The binder covers a highly charged surface on a GNAT superfamily N-acetyltransferase from Rhizobium. The site spans a helix bearing arginines and acidic residues, several loops, and strands that add small nonpolar patches. The binder is an 87-residue minibinder that meets this surface with two helices and its C-terminal tail.

Target sequence: MTIDIRMIRDRLPQQIADLESEARQEGYRHITRLIDEWSAGDVRFEGNGERLLGAYVDAVLAGVGGMTVEAAMSRALRMRRFYISPAMRGRGIGRMLALALLDHARSCCCIVTVHAGNDGAAKFWESLGFQANGQCGHTHRFDLHGSSFTPRSR

Starting binder: QESLSVDVEEEGERFRFTLRFEIPGFRLERSVRVPKSVSDREAPRAARELAREVLRLAAAHVDNYTALRIKRAIRDAFEDAFGLDDQ

Here is the predicted structure of the unmutated complex.
């Protein structure tokens, strides 16, 4: 079993429709909104620091997750549009997506925010080191430079 | 000094969204009222319409990054008000 994390650019993969169907059956609309916003040209993750990733297991799209600019504060990104196929859960795929996004964010911002919509989501983000500290429409924060990271000299 | 906010107030069966943007030499405030009962597609359309108006008025005063922040602030406020969750 091979897990492959890929950047989604230019077009959404056709398999996004399978994730949308599964998400809707679970009562979630956020993958439908991803597709609608992409189609309308509203959010294609093309702003500074913005990124959408897909996780593939043996060429099957198992999950997605992304980042958009956090408007509530400067130099911040917001986790958006996380969904893992029910059949692929429990394999660390959501963690792999989130860590890849955090690694990317270290090069371009100071803080990552997220809105955890329920207790399970909150526990997931907290397990990655996010701190509960909701302000301005988000519930959690990750300070990318608040630990042993040494600033670069110029 | 720059400030940017979008406030949401409930007014009976409607939300009122108010964008406030301020930098030295320029201040902008715009509001829209949206029924709480709008369809899933009407809320994003209303958000785009507010963003378009704000950016038309602010165009000479903002760089591309600030314009992006304005768009995201409005979208995030509408999404939060209408319960459009991320996971």
């Amino acid at each position: 079993m091979t897990i492959d994390i890929r950047m989604i650019r230019d077009r959404l993969p056709q398999q996004i429709a399978d994730l949308e169907s599964e998400a809707r059956q679970e009562g979630y609309r956020h993958i439908t909104r991803l597709i609608d916003e992409w189609s309308a040209g509203d959010v294609r993750f093309e702003g500074n620091g913005e990124r959408l990733l897909g996780a593939y297991v043996d060429a099957v799209l198992a999950g997605v997750g992304g980042m958009t600019v956090e408007a509530a504060m400067s130099r911040a990104l917001r986790m958006r549009r996380f969904y893992i196929s029910p059949a692929m859960r429990g394999r660390g795929i959501g963690r792999m997506l989130a860590l890849a996004l955090l690694d990317h964010a270290r090069s371009c911002c100071c803080i990552v925010t997220v809105h955890a919509g329920n207790d399970g989501a909150a526990k997931f983000w907290e397990s990655l080191g996010f701190q509960a500290n909701g302000q301005c429409g988000h519930t959690h924060r990750f300070d990318l430079h608040g630990s042993s990271f040494t600033p670069r000299s110029r | 000094q720059e400030s940017l906010s979008v406030d949401v107030e409930e007014e009976g069966e409607r939300f009122r969204f108010t964008l406030r943007f301020e930098i030295p030499g320029f201040r902008l405030e715009r509001s829209v009222r949206v029924p709480k009962s709008v369809s899933d597609r009407e809320a994003p359309r209303a958000a785009r319409e507010l963003a378009r108006e704000v950016l038309r008025l602010a165009a000479a005063h903002v760089d591309n990054y600030t314009a992006l922040r304005i768009k995201r602030a409005i979208r995030d406020a509408f999404e939060d008000a209408f319960g459009l969750d991320d996971q």

All structures and rankings here come from computation, not experiment. Each round mutates the parent, the highest-ranking design up to that point.

## Round 1: R69W

R69W, in the binder's second helix, ranks far lower than the starting design. Arg69 hydrogen-bonds to the backbone of target Ala71, whereas the tryptophan cannot be placed reliably. Its bulky double ring may fit poorly against this target loop.

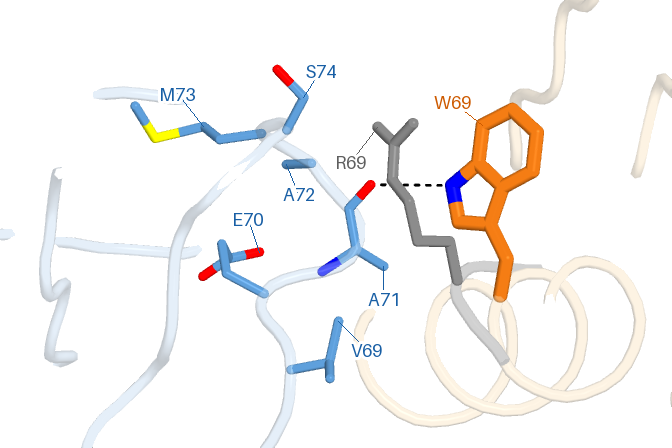
R69W is shown near target Val69, Ala71 and Met73, with the old side chain gray, the new one orange and target residues blue. In every panel, a dashed line is a polar contact in that particular model; the text goes by what most predictions agree on, which may be fewer bonds.

## Round 2: L68K

With L68K, on the same helix, the design ranks lower. Leu68 rests against target Gly47 and Val69, while the lysine's position is uncertain. A charged side chain probably suits this small nonpolar patch less well.

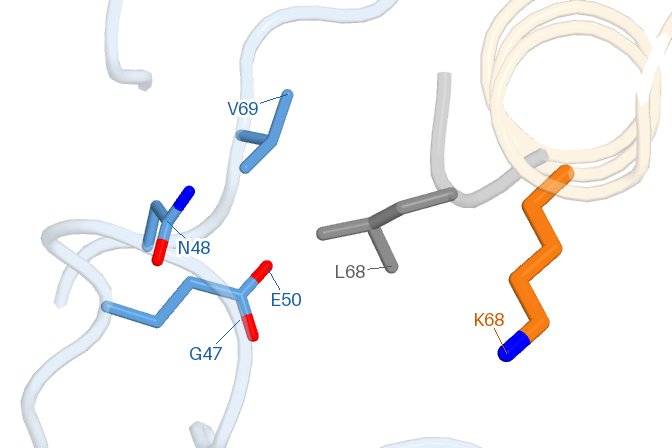
L68K appears beside target Gly47, Glu50 and Val69.

## Round 3: R75V

R75V, also in the second helix, ranks about level with the parent and is not kept. Arg75 touches target Val43 but lies near the like charges of target Arg80 and Arg81. Valine only grazes target Glu37 and Arg80, while contacts appear elsewhere, including a salt bridge from binder Glu79 to target Arg33. Those gains and reduced repulsion may offset the lost packing.

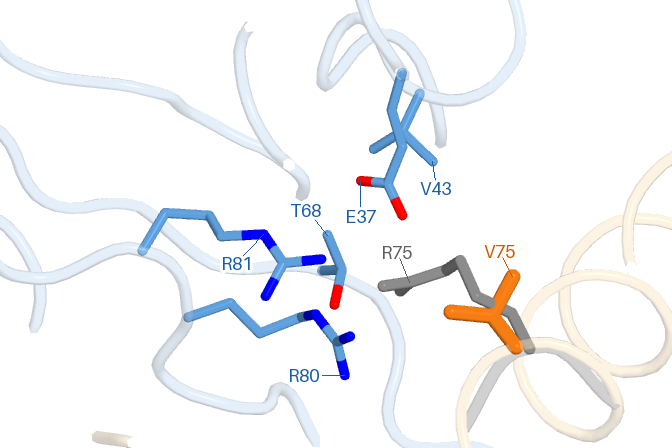
R75V is drawn with target Glu37, Val43, Arg80 and Arg81.

## Round 4: R72Y

R72Y ranks far higher and becomes the parent. In the second helix, Arg72 contacts target Val43 and forms a salt bridge with target Glu50. Tyrosine holds Glu50 through a hydrogen bond and packs against it and target Thr68 and Val69. Binder Lys71 also gains a hydrogen bond to the backbone of target Asp42. The ring seems to fill the site better while keeping a polar tip.

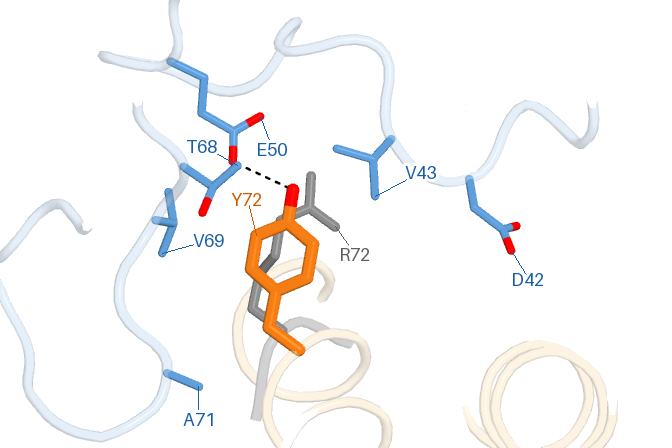
Target Val43, Glu50, Thr68 and Val69 are shown around R72Y.

## Round 5: L68M

L68M ranks lower. In this parent, Leu68 only brushes target Gly47, Glu50 and Val69. Methionine packs against Gly47 and Val69, and the binder gains contacts elsewhere with target Arg33 and Trp125. These contacts do not explain the drop.

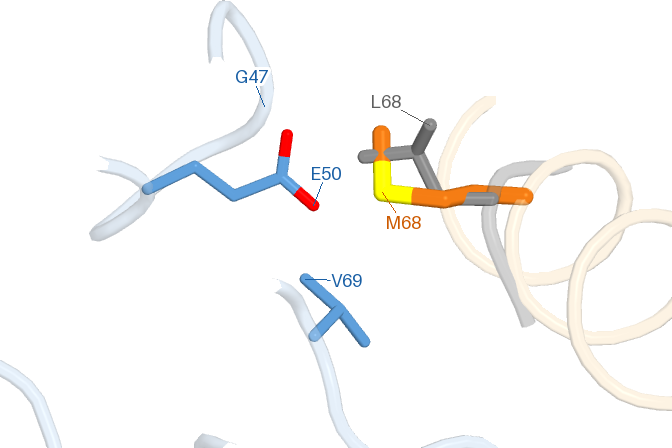
L68M is seen with target Gly47, Glu50 and Val69.

## Round 6: R48S

In the first helix, R48S ranks higher and is carried forward. Arg48 lies against target Asp42 in the parent, whereas serine hydrogen-bonds to it, plausibly at less cost in side-chain freedom. Other shifts may contribute: binder Leu68 settles onto target Gly47, and binder Tyr72 trades contact with target Val69 for Arg80.

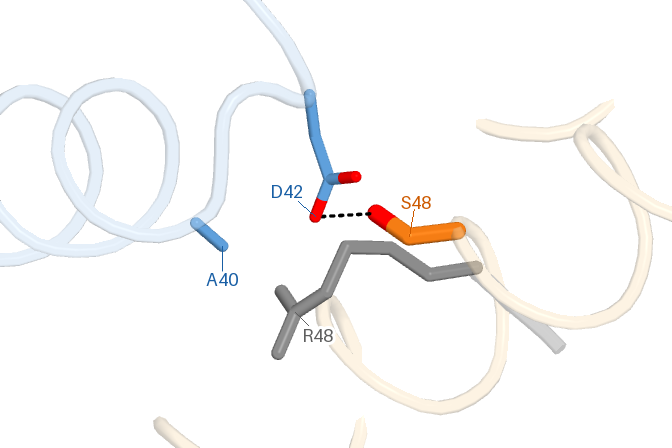
R48S appears with target Ala40 and Asp42.

## Round 7: R69A

The R69A variant ranks lower than its parent. Alanine cannot make the arginine's hydrogen bond to the backbone of target Ala71, and it scarcely reaches that residue or target Val69. A methyl group is probably too small to compensate by packing.

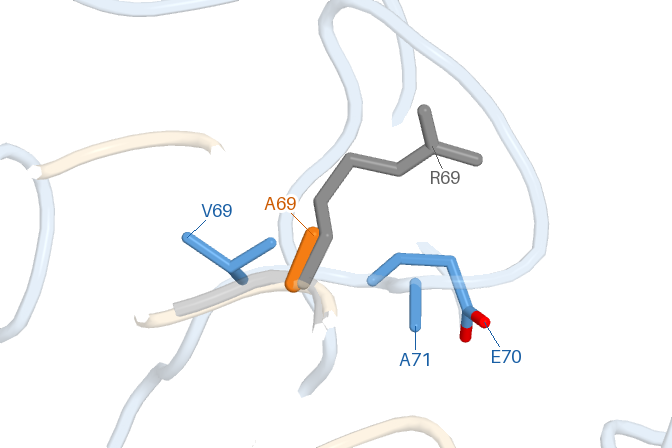
R69A is shown beside target Val69, Glu70 and Ala71.

## Round 8: E79Q

E79Q, late in the second helix, ranks lower. Glu79 forms a salt bridge with target Arg81, although it lies near acidic target Glu37. Glutamine finds no lasting partner, and binder Tyr72 loses its packing against target Arg80. The attraction apparently outweighs the nearby repulsion.

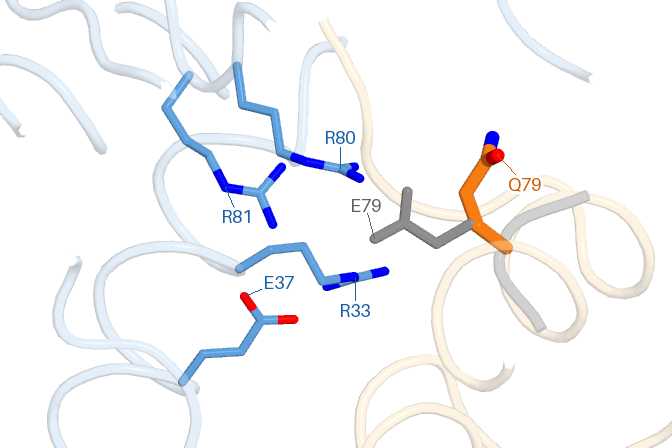
E79Q is drawn among target Arg33, Glu37, Arg80 and Arg81.

## Round 9: R52I

With R52I in the first helix, the binder ranks lower. Arg52 forms a salt bridge with target Asp42, while isoleucine makes no consistent contact with the target. The position likely benefits from both reach and positive charge.

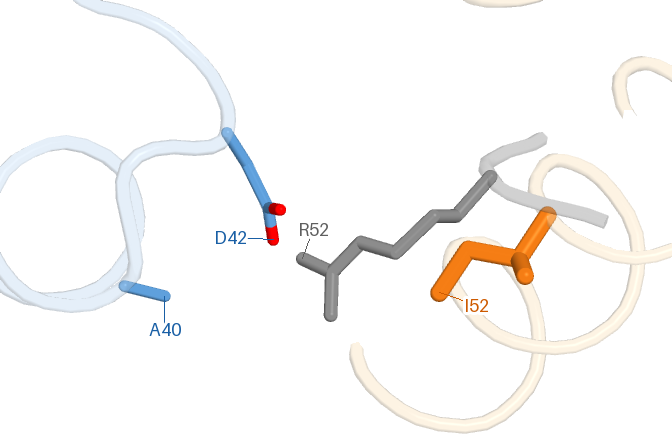
Target Ala40 and Asp42 accompany R52I.

## Round 10: R69F

R69F leaves the ranking essentially unchanged, so Arg69 stays. Phenylalanine exchanges the hydrogen bond to the backbone of target Ala71 for packing against target Val69, Ala71 and Met73. The binder's tail also gains contacts with target His30, Arg33 and Trp125. A single ring appears able to replace the polar contact, where alanine may be too small and tryptophan too large.

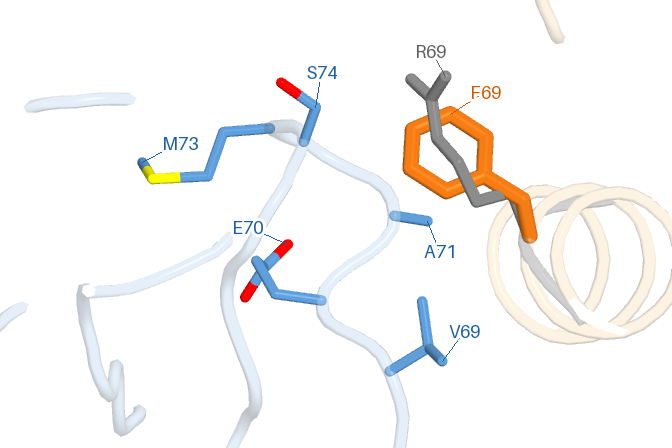
R69F is seen near target Val69, Ala71 and Met73.

## Round 11: D85S

The tail mutation D85S ranks higher and joins the parent. Both aspartate and serine lie against target His115, but their neighbors change. Binder Asp86 now touches target His30, and binder Gln87 gains a backbone-to-backbone hydrogen bond with His115 and a hydrogen bond to target Trp125. A smaller, neutral residue may let the tail seat more closely.

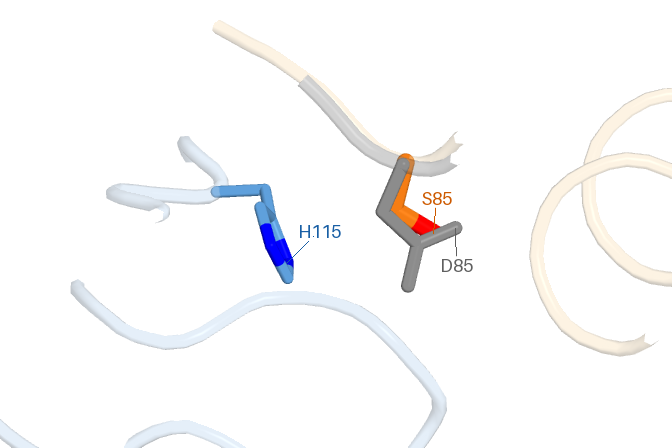
D85S is shown with target His115.

## Round 12: R75N

R75N ranks lower. In this parent, Arg75 packs against target Glu37 and Val43 and forms a salt bridge with Glu37, which asparagine hardly reaches. That bridge is absent from the starting design, which may explain why shortening the side chain costs more here than with valine in round 3.

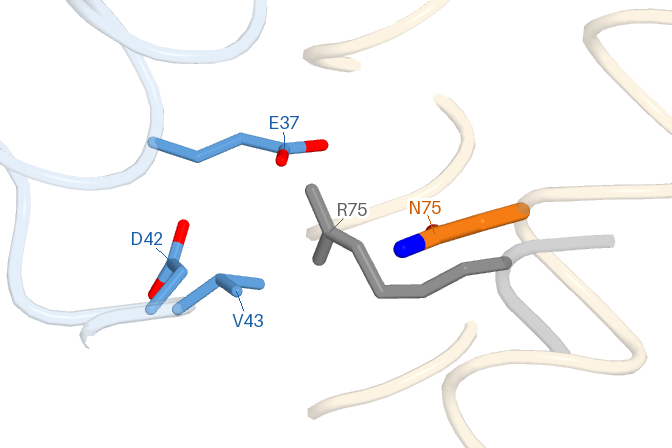
R75N appears beside target Glu37, Asp42 and Val43.

## Round 13: K71I

K71I, in the second helix, ranks far lower. Lys71 donates a hydrogen bond to the backbone of target Asp42, whereas isoleucine has no side-chain donor and keeps no stable contact. The size of the drop suggests that lysine is an important tie to this target loop.

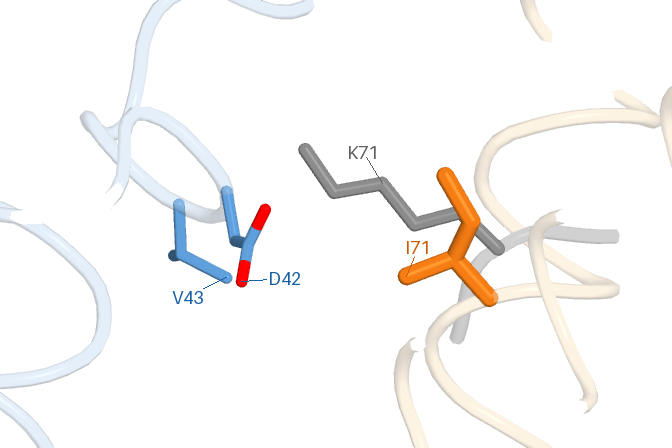
K71I is drawn with target Asp42 and Val43.

## Round 14: Y72R

The reversion Y72R ranks far lower. Arginine keeps contact with target Val43 and replaces the hydrogen bond to target Glu50 with a salt bridge, but gives up the ring's packing against target Thr68 and Arg80. Binder Lys71 also loses its bond to target Asp42. This mirrors round 4 and suggests that tyrosine helps position its neighbor.

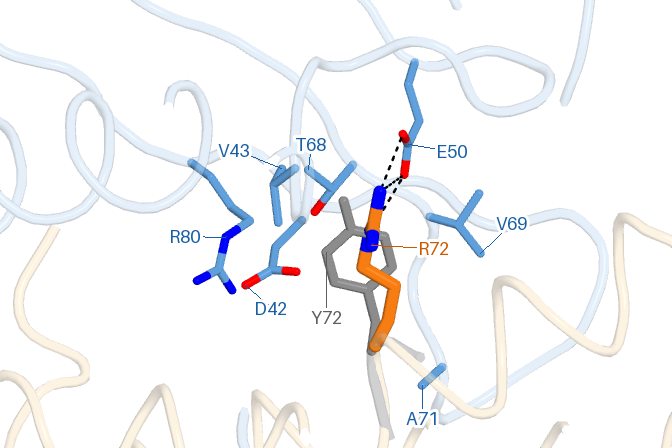
Target Val43, Glu50, Thr68 and Arg80 are shown around Y72R.

## Round 15: D86S

In the tail, D86S ranks lower. Asp86 rests against target His30 and forms a salt bridge with target Arg33, both of which serine only skims. Binder Gln87 also loses hydrogen bonds to target His30, Arg81 and Trp125, so the aspartate may hold the end of the chain in place.

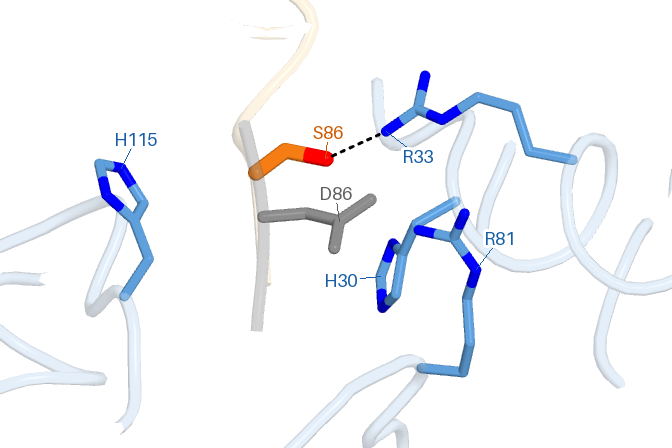
D86S is seen with target His30, Arg33, Arg81 and His115.

## Round 16: P44Q

P44Q, in the first helix, ranks higher and is adopted. Pro44 simply rests against target Arg33. Glutamine hydrogen-bonds to Arg33 and to the backbone of target Asp36, and packs against target Asp36 and Glu37. The binder's tail also gains contacts with target Arg29. The benefit could come from these contacts or from removing a proline, which can strain a helix.

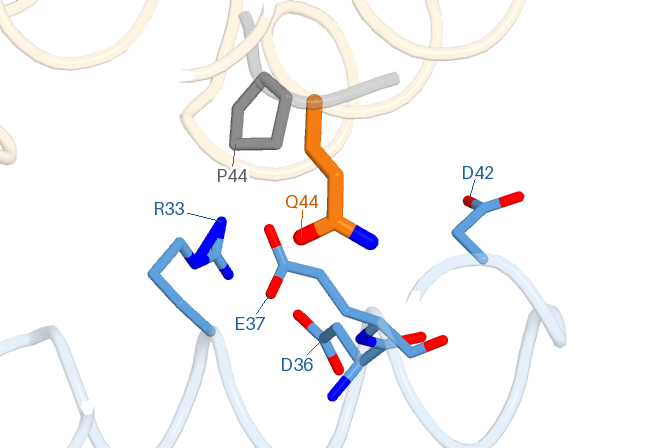
P44Q appears near target Arg33, Asp36 and Glu37.

## Round 17: Q44G

Q44G ranks about the same, and the parent keeps Gln44. Glycine retains none of the glutamine's steady contacts with target Arg33, Asp36 and Glu37, so contacts do not explain the tie. The previous round's gain may owe more to losing proline than to adding glutamine.

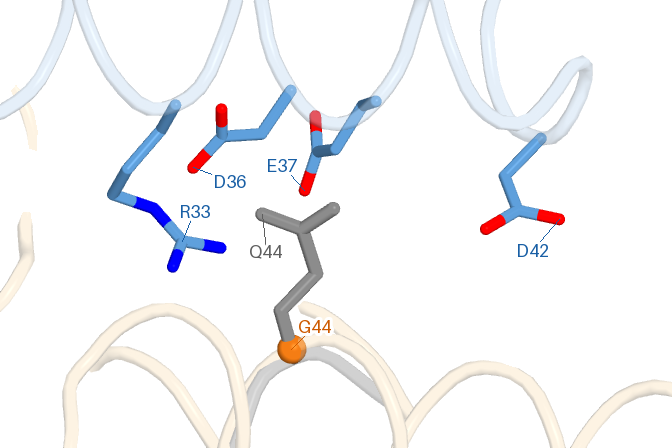
Q44G is shown beside target Arg33, Asp36 and Glu37.

## The final design and what the target favors

The best design carries P44Q, R48S, R72Y and D85S. It ranks far higher than the start, and its interface is predicted with confidence.

Final binder: QESLSVDVEEEGERFRFTLRFEIPGFRLERSVRVPKSVSDREAQRAASELAREVLRLAAAHVDNYTALRIKYAIRDAFEDAFGLSDQ

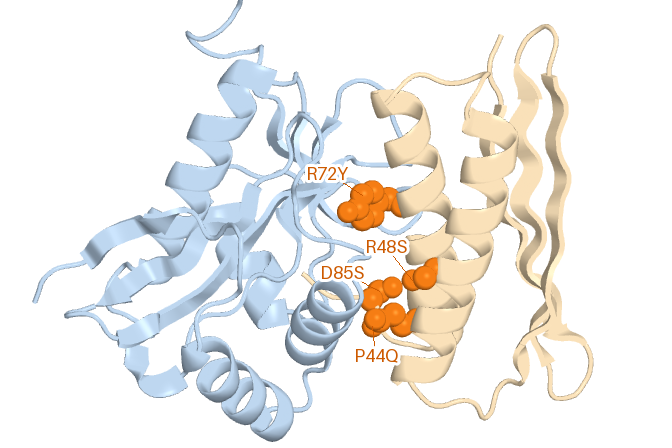
The whole final complex shows the target in pale blue and the binder in pale orange, with side chains that differ from the start as orange spheres.

The predictions favor an interface built around the binder's second helix. Tyr72 supplies a ring for target Val43, Thr68 and Arg80 and a hydroxyl for target Glu50, while Lys71 offers a long donor to the backbone of target Asp42. Leucine is preferred over lysine or methionine at binder position 68, and either arginine or phenylalanine serves at 69. Matched charges are favored further along, with binder Arg75 facing target Glu37 and binder Glu79 facing target Arg81.

On the first helix, the predictions favor a short polar Ser48 and a long positive Arg52, both directed at target Asp42, and glutamine or glycine rather than proline at 44. In the tail, they prefer neutral Ser85 beside acidic Asp86, a pairing that appears to help binder Gln87 engage target His115 and Trp125.

The changes to avoid most, for predicted binding, are arginine at binder position 72, isoleucine at 71 and tryptophan at 69. Alanine at 69 is also disfavored, as are the charge-removing mutations R52I, R75N, E79Q and D86S.